Student: The target is a HEPN domain-containing protein from Bacteroidales: MSMNAEDIKAVVIYRKEKAYVTLREAEDMIATEHWNLAMQRLYYACFYMASALLISAGIKAHTHNGVIGQLGLNYVSKGHLTKEEGRLYSRLLQNRITGDYNDFFDFESEDVLPLIKPVKNLLAHLDDLIKLD

The starting nanobody, numbered sequentially along its chain, is: EVQLVESGGGVVQPGGSLRLSCVASRILVELTWIAWYRQTPGNQRDWLATILSDGRIFYADSVKGRFTVSRDNAKNTVYLQMNSLRPEDTALYYCRDLLNNYWGQGTLVTVSS

Predicted structure:
């Protein structure tokens, strides 16, 4: 069932806001040395913003792999996002999978801290690509 | 390159207080995240507290209520106020710029009778 334009706009705004809340949660986890949770929150911040972008563009993606696939096809390959930004998203998704399926794997500060600035830049870039008119 | 210089360490009796300073150069303390750590010989560095660029402050349970972080943007300095000091607080104290991964050189705190 398709949504009307106002419903789409509301979902996009909600997902965008959720992305920034999730980033703030990642920052709290980093500040308190909870590296595994921080890594997970960094991924989900990017996932929610990428989802908001895809929804705003009328592009359907219902899974984690679907979102990265559509992001690659519609944004990275067309030059709207850099290949480095695409690789960052892919790395974050892989880190989520590693953390989810490996109960004894622990990320460290050296794994997480270098991602803060690139993730913030990626979120800002994805946000800038969202058009709600 | 970011530079951090800790100061304010010294010898103090149990129950006493010290204020440590972390003076930054080539970065503004309000634009980065500053954390305090301490280290005793033969051990890993222990995290104590973090102040984020937006002013949020977090503490390790071991020091909550006894240590307080503050920031003075005009002096480009982050402080660690340490109260009710105990002999187990004896350590080399460091500040770290988390976003640029730079450590200061440390300042020694000795708590002894």
């Amino acid at each position: 069932m398709s949504m009307n334009a106002e419903d789409i706009k509301a979902v996009v705004i909600y997902r965008k806001e959720k992305a920034y809340v999730t980033l703030r949660e990642a920052e709290d986890m980093i500040a308190t040395e909870h590296w595994n949770l921080a890594m997970q929150r960094l991924y989900y911040a990017c996932f929610y913003m990428a989802s908001a972008l895809l929804i705003s563009a009328g592009i359907k993606a219902h899974t984690h792999n679907g979102v990265i696939g559509q992001l690659g096809l519609n944004y990275v390959s067309k030059g709207h996002l850099t290949k480095e930004e695409g690789r960052l998203y892919s790395r974050l998704l892989q880190n989520r999978i590693t953390g989810d399926y490996n109960d004894f794997f622990d990320f460290e500060s050296e794994d997480v801290l270098p991602l803060i600035k690139p993730v913030k830049n990626l979120l800002a870039h994805l946000d800038d690509l969202i058009k709600l008119d | 390159e970011v530079q951090l210089v800790e100061s304010g360490g010294g010898v103090v009796q149990p129950g006493g207080s010290l204020r440590l300073s972390c003076v930054a150069s080539r970065i503004l303390v309000e634009l980065t995240w500053i954390a305090w750590y301490r280290q005793t010989p033969g051990n890993q560095r222990d995290w104590l507290a973090t102040i984020l660029s937006d002013g949020r402050i977090f503490y390790a349970d071991s020091v909550k209520g006894r240590f307080t972080v503050s920031r003075d943007n005009a002096k480009n300095t982050v402080y660690l106020q340490m109260n009710s000091l105990r002999p187990e607080d004896t350590a080399l104290y460091y500040c770290r710029d988390l976003l640029n991964n730079y450590w200061g050189q440390g300042t020694l705190v000795t708590v002894s009778s």

Tutor: All structures and outcomes here are computed rather than measured, with each effect drawn from a comparison of predicted interfaces.

Student: How does T32S affect the thermodynamic favourability of binding?

Tutor: It is predicted to go down. The binder's Thr32, in CDR1, has no steady contact with the target, yet with serine the model finds no reliable binding pose. The contacts don't explain why losing a methyl group matters. The starting design remains the current lead.

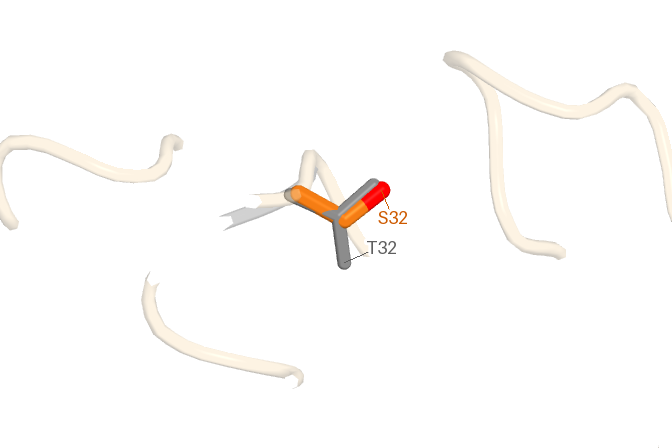
T32S, with the old side chain gray and the new one orange; target residues, blue in the close-ups, are too distant to appear here. Dashes in these pictures mark polar contacts in a single prediction; the text follows the consensus of the predictions, so the two can differ.

Student: What does N100Q mean for binding?

Tutor: Decline, and the predicted drop is large. The binder's Asn100, in CDR3, makes no lasting target contact. Glutamine adds just one methylene, but the binder's placement becomes uncertain, with no lost contact to account for it.

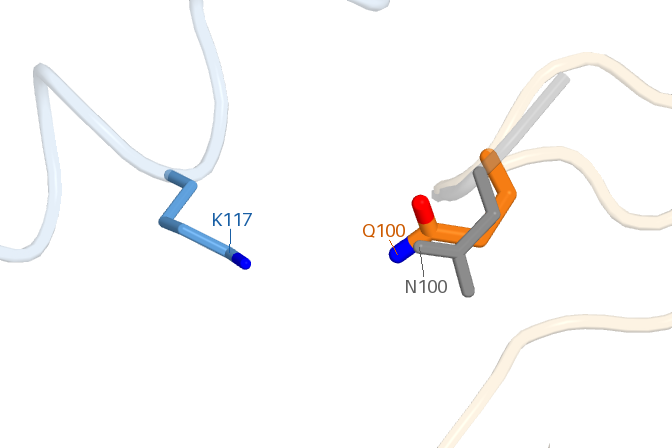
N100Q, shown with target Lys117.

Student: Does the R56I design still hold onto the target as well as before?

Tutor: No, it is predicted to hold on far less well. The binder's Arg56, in CDR2, forms salt bridges with target Glu27 and Asp28. Isoleucine gives no dependable pose, probably because a short, uncharged side chain cannot pair with this acidic patch.

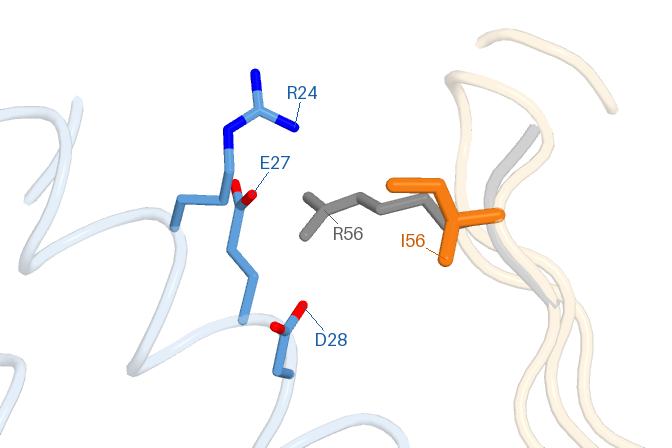
R56I laid onto the earlier design's pose, with target Arg24, Glu27 and Asp28.

Student: Does L98I strengthen or weaken the complex?

Tutor: It weakens the modelled complex greatly. The binder's Leu98, in CDR3, rests against target Leu113, whereas the isoleucine design cannot be placed with confidence. Both side chains are hydrophobic and equal in size, so branching nearer the backbone may disturb the fit or the loop's shape.

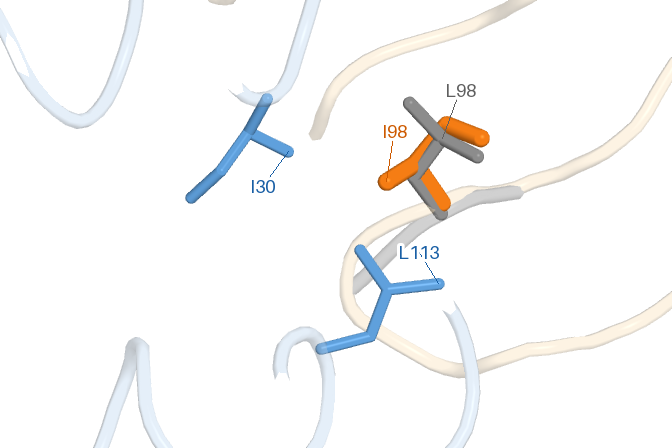
L98I laid onto the earlier design's pose, with target Ile30 and Leu113.

Student: I only have budget for designs that improve binding. Does T50P qualify?

Tutor: It doesn't; predicted binding goes down. The binder's Thr50, in CDR2, lies against target Ala31 and hydrogen-bonds to its backbone. With proline, the docking is uncertain. Proline lacks the hydroxyl and also constrains the binder's backbone, and either could contribute.

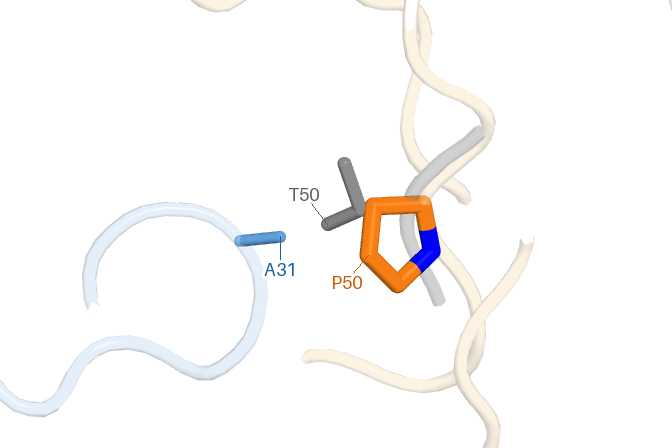
T50P, shown with target Ala31.

Student: Up, down, or flat: binding after N100W?

Tutor: Sharply down, in the prediction. The binder's Asn100 has no stable partner on the target, and a large aromatic ring here yields no convincing complex. Since glutamine also fares badly, asparagine may support the conformation of CDR3, though the contacts don't establish that.

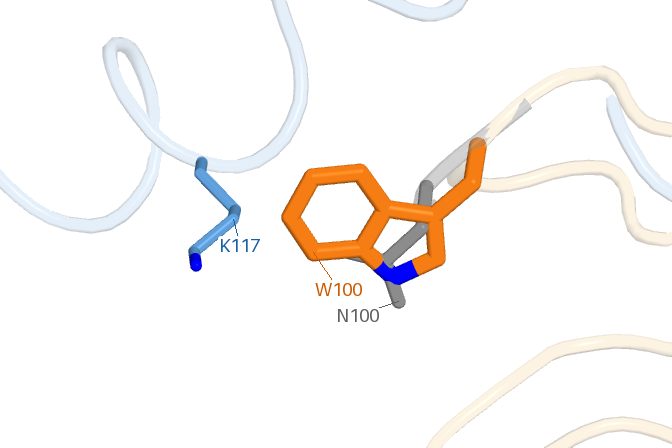
N100W, shown with target Lys117.

Student: What does T50M do to the favourability of binding?

Tutor: Computed favourability falls steeply. Methionine cannot reproduce the hydroxyl's hydrogen bond from binder Thr50 to target Ala31, and no clear pose emerges. Together with proline, this suggests that the site suits a small hydrogen-bond donor.

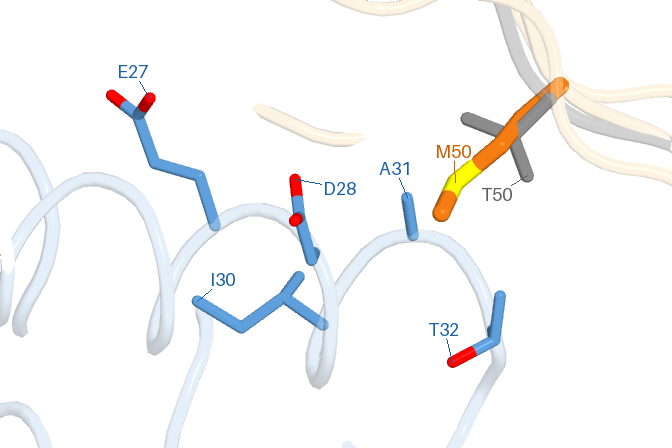
T50M laid onto the earlier design's pose, with target Glu27, Asp28, Ile30, Ala31 and Thr32.

Student: Give me a verdict on the binding consequence of F58L.

Tutor: Decline, predicted to be severe. The binder's Phe58, in CDR2, lies across target Asp28, Ala31 and Thr32. Leucine leaves the pose unresolved, perhaps because it cannot cover that stretch of helix as a flat ring does.

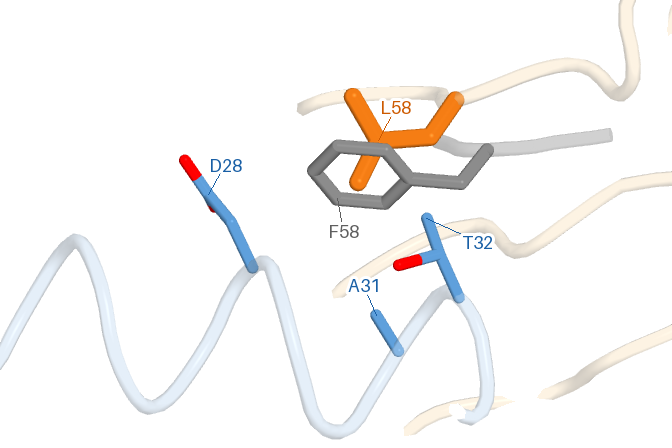
F58L, shown with target Asp28, Ala31 and Thr32.

Student: With F58Y, does the binder hold on as well as before?

Tutor: Yes, and even better, according to the prediction. Tyrosine keeps the ring's contacts with target Asp28, Ala31 and Thr32 and adds a hydrogen bond to Asp28. Its hydroxyl suits an acidic neighbour, which likely explains the gain. This design becomes the current lead.

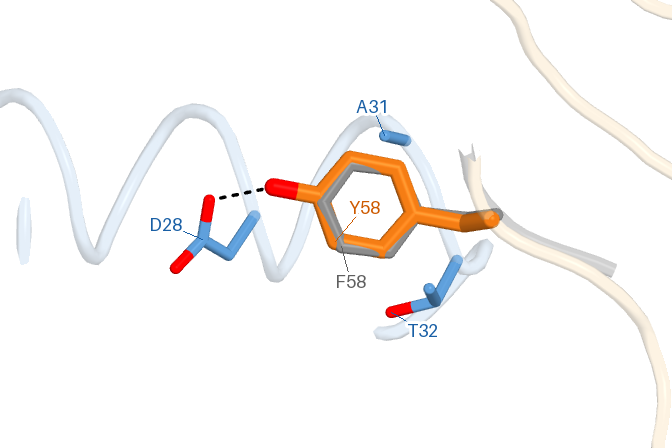
F58Y, shown with target Asp28, Ala31 and Thr32.

Student: Is the complex stronger or weaker with Y58R?

Tutor: Much weaker, as modelled. The binder's Tyr58 supplies both ring packing and a hydrogen bond, while arginine produces no trustworthy pose. A positive charge might seem suited to target Asp28, but it apparently cannot replace the ring. Tyr58 stays.

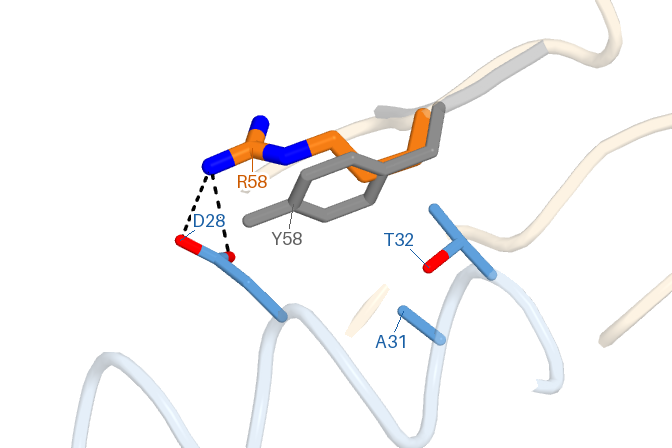
Y58R, shown with target Asp28, Ala31 and Thr32.

Student: If I pay only for improved binding, does R96I qualify?

Tutor: It doesn't; expected binding drops a long way. In the current lead, the binder's Arg96, in CDR3, hydrogen-bonds to target Ser109. Isoleucine has neither the reach nor the polar tip for that bond, which may be why its design has no settled placement.

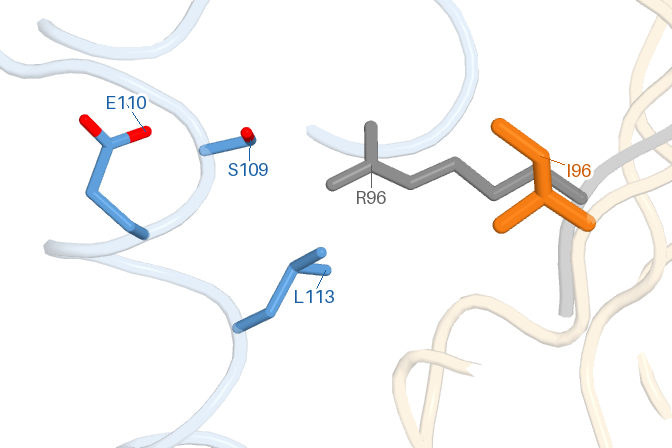
R96I, shown with target Ser109, Glu110 and Leu113.

Student: Is binding up, down, or flat after W33R?

Tutor: Far down, by prediction. The binder's Trp33, in CDR1, presses against target Glu27, Ile30 and Ile116. With arginine, the model cannot dock the binder reliably. The two isoleucines probably favor a broad, largely nonpolar ring over a charge, even with a glutamate nearby.

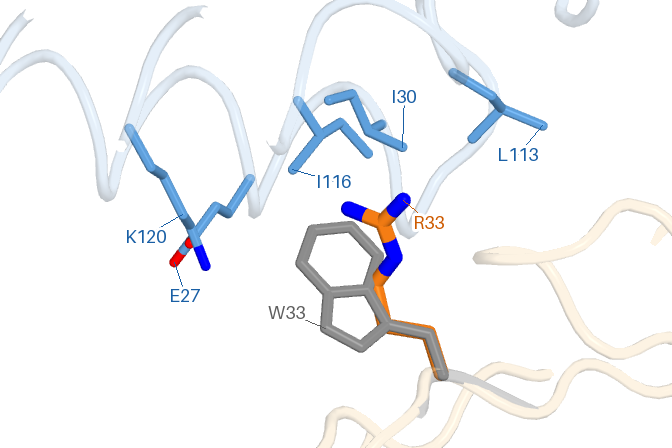
W33R laid onto the earlier design's pose, with target Glu27, Ile30, Leu113, Ile116 and Lys120.

Student: How does the favourability of binding respond to N101M?

Tutor: It is predicted to rise substantially. The binder's Asn101, in CDR3, has no consistent target contact, whereas methionine nestles against target Glu110, Leu113 and Pro114. Its flexible, nonpolar chain seems to cover helical surface that asparagine leaves unused. The current lead now carries F58Y and N101M.

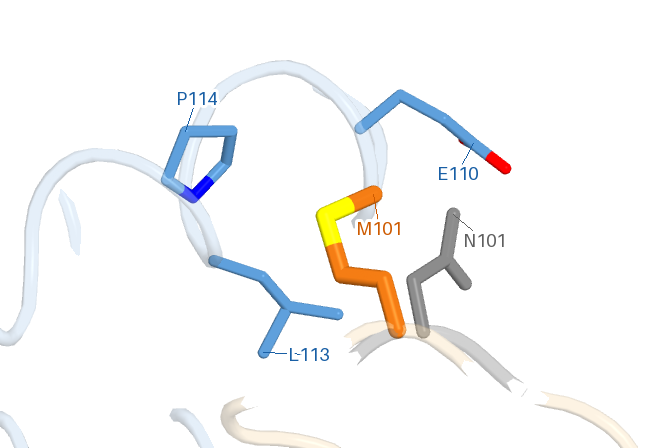
N101M, shown with target Glu110, Leu113 and Pro114.

Student: Sum up the effect of Y58H on binding.

Tutor: None, or close to it, in the prediction. Like tyrosine, histidine hydrogen-bonds to target Asp28 and sits against Asp28, Ala31 and Thr32, so a ring with a polar group seems to be what counts. Elsewhere, binder Leu52 gains contact with target Glu27, binder Arg56 hydrogen-bonds to the backbone of target Arg24, and binder Leu99 meets target Lys117. These additions bring no clear net benefit, and the current lead keeps Tyr58.

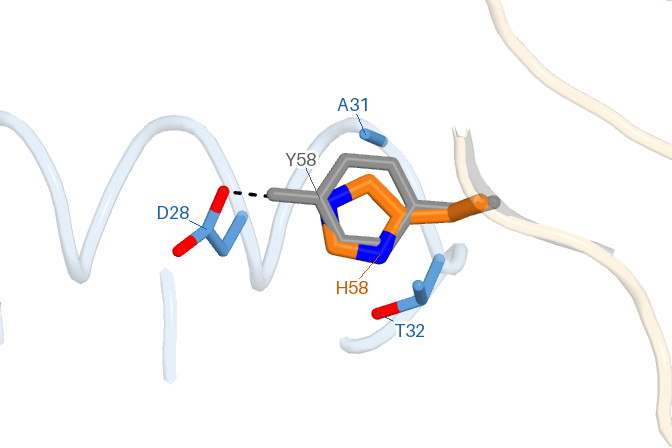
Y58H, shown with target Asp28, Ala31 and Thr32.

Student: Does the R96H design grip the target as well as the current lead?

Tutor: No, its predicted grip is far weaker. The binder's Arg96 bonds to target Ser109, but with histidine the whole pose is in doubt. Histidine is polar and isoleucine is not, so their shared decline suggests that arginine's length or charge matters.

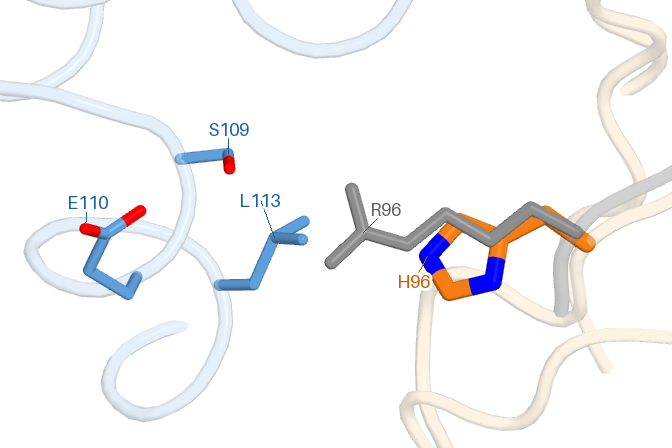
R96H, shown with target Ser109, Glu110 and Leu113.

Student: Does E30S strengthen or weaken the complex with the target?

Tutor: It strengthens the predicted complex. Neither glutamate nor serine at binder position 30, in CDR1, keeps steady contact with the target, so the contacts don't explain the gain. Removing a negative charge might ease the approach to an acidic surface, but that is conjecture. The mutation joins the current lead.

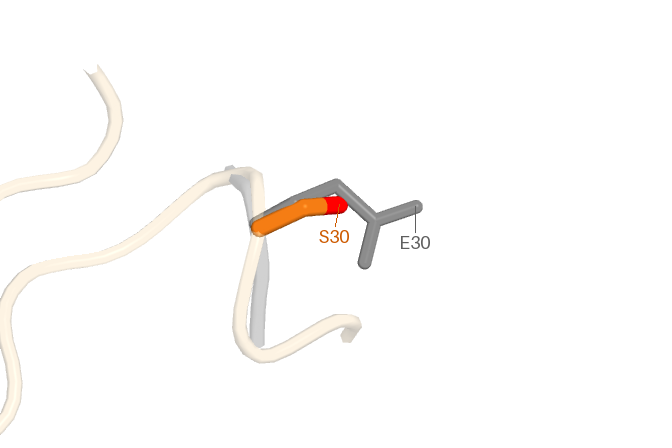
E30S, with no target residue near enough to be drawn.

Student: Which design is best overall?

Tutor: The one combining E30S, F58Y and N101M. It has a confidently modelled interface and is predicted to bind far better than the start: EVQLVESGGGVVQPGGSLRLSCVASRILVSLTWIAWYRQTPGNQRDWLATILSDGRIYYADSVKGRFTVSRDNAKNTVYLQMNSLRPEDTALYYCRDLLNMYWGQGTLVTVSS

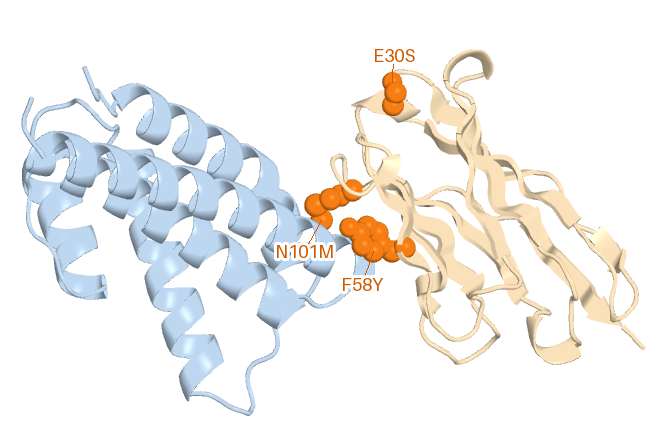
The whole final complex, with the target pale blue, the binder pale orange and the side chains that differ from the start as orange spheres.

Student: What does this target want from a binder?

Tutor: Along the target helix running through Glu27 to Thr32, the predictions favor four binder features: the broad ring of Trp33, the small hydroxyl-bearing Thr50, the positive charge of Arg56, and a hydrogen-bonding ring at position 58, either tyrosine or histidine. The binder's framework residues Tyr37 and Trp47 also meet target Glu33, though no mutation tests them.

Against target Ser109 to Pro114, they favor the long, charged Arg96 and the hydrophobic Met101 on the binder, with its untested Leu99 touching target Ile116 nearby. They also prefer binder Ser30, Thr32, Leu98 and Asn100, although none has a steady target contact in the final design.

The predictions argue against trading the rings at binder positions 33 and 58 for arginine, putting leucine at 58, removing the hydroxyl at 50, or giving up the arginines at 56 and 96. Even mild-looking CDR3 mutations such as L98I and N100Q carry a large predicted cost.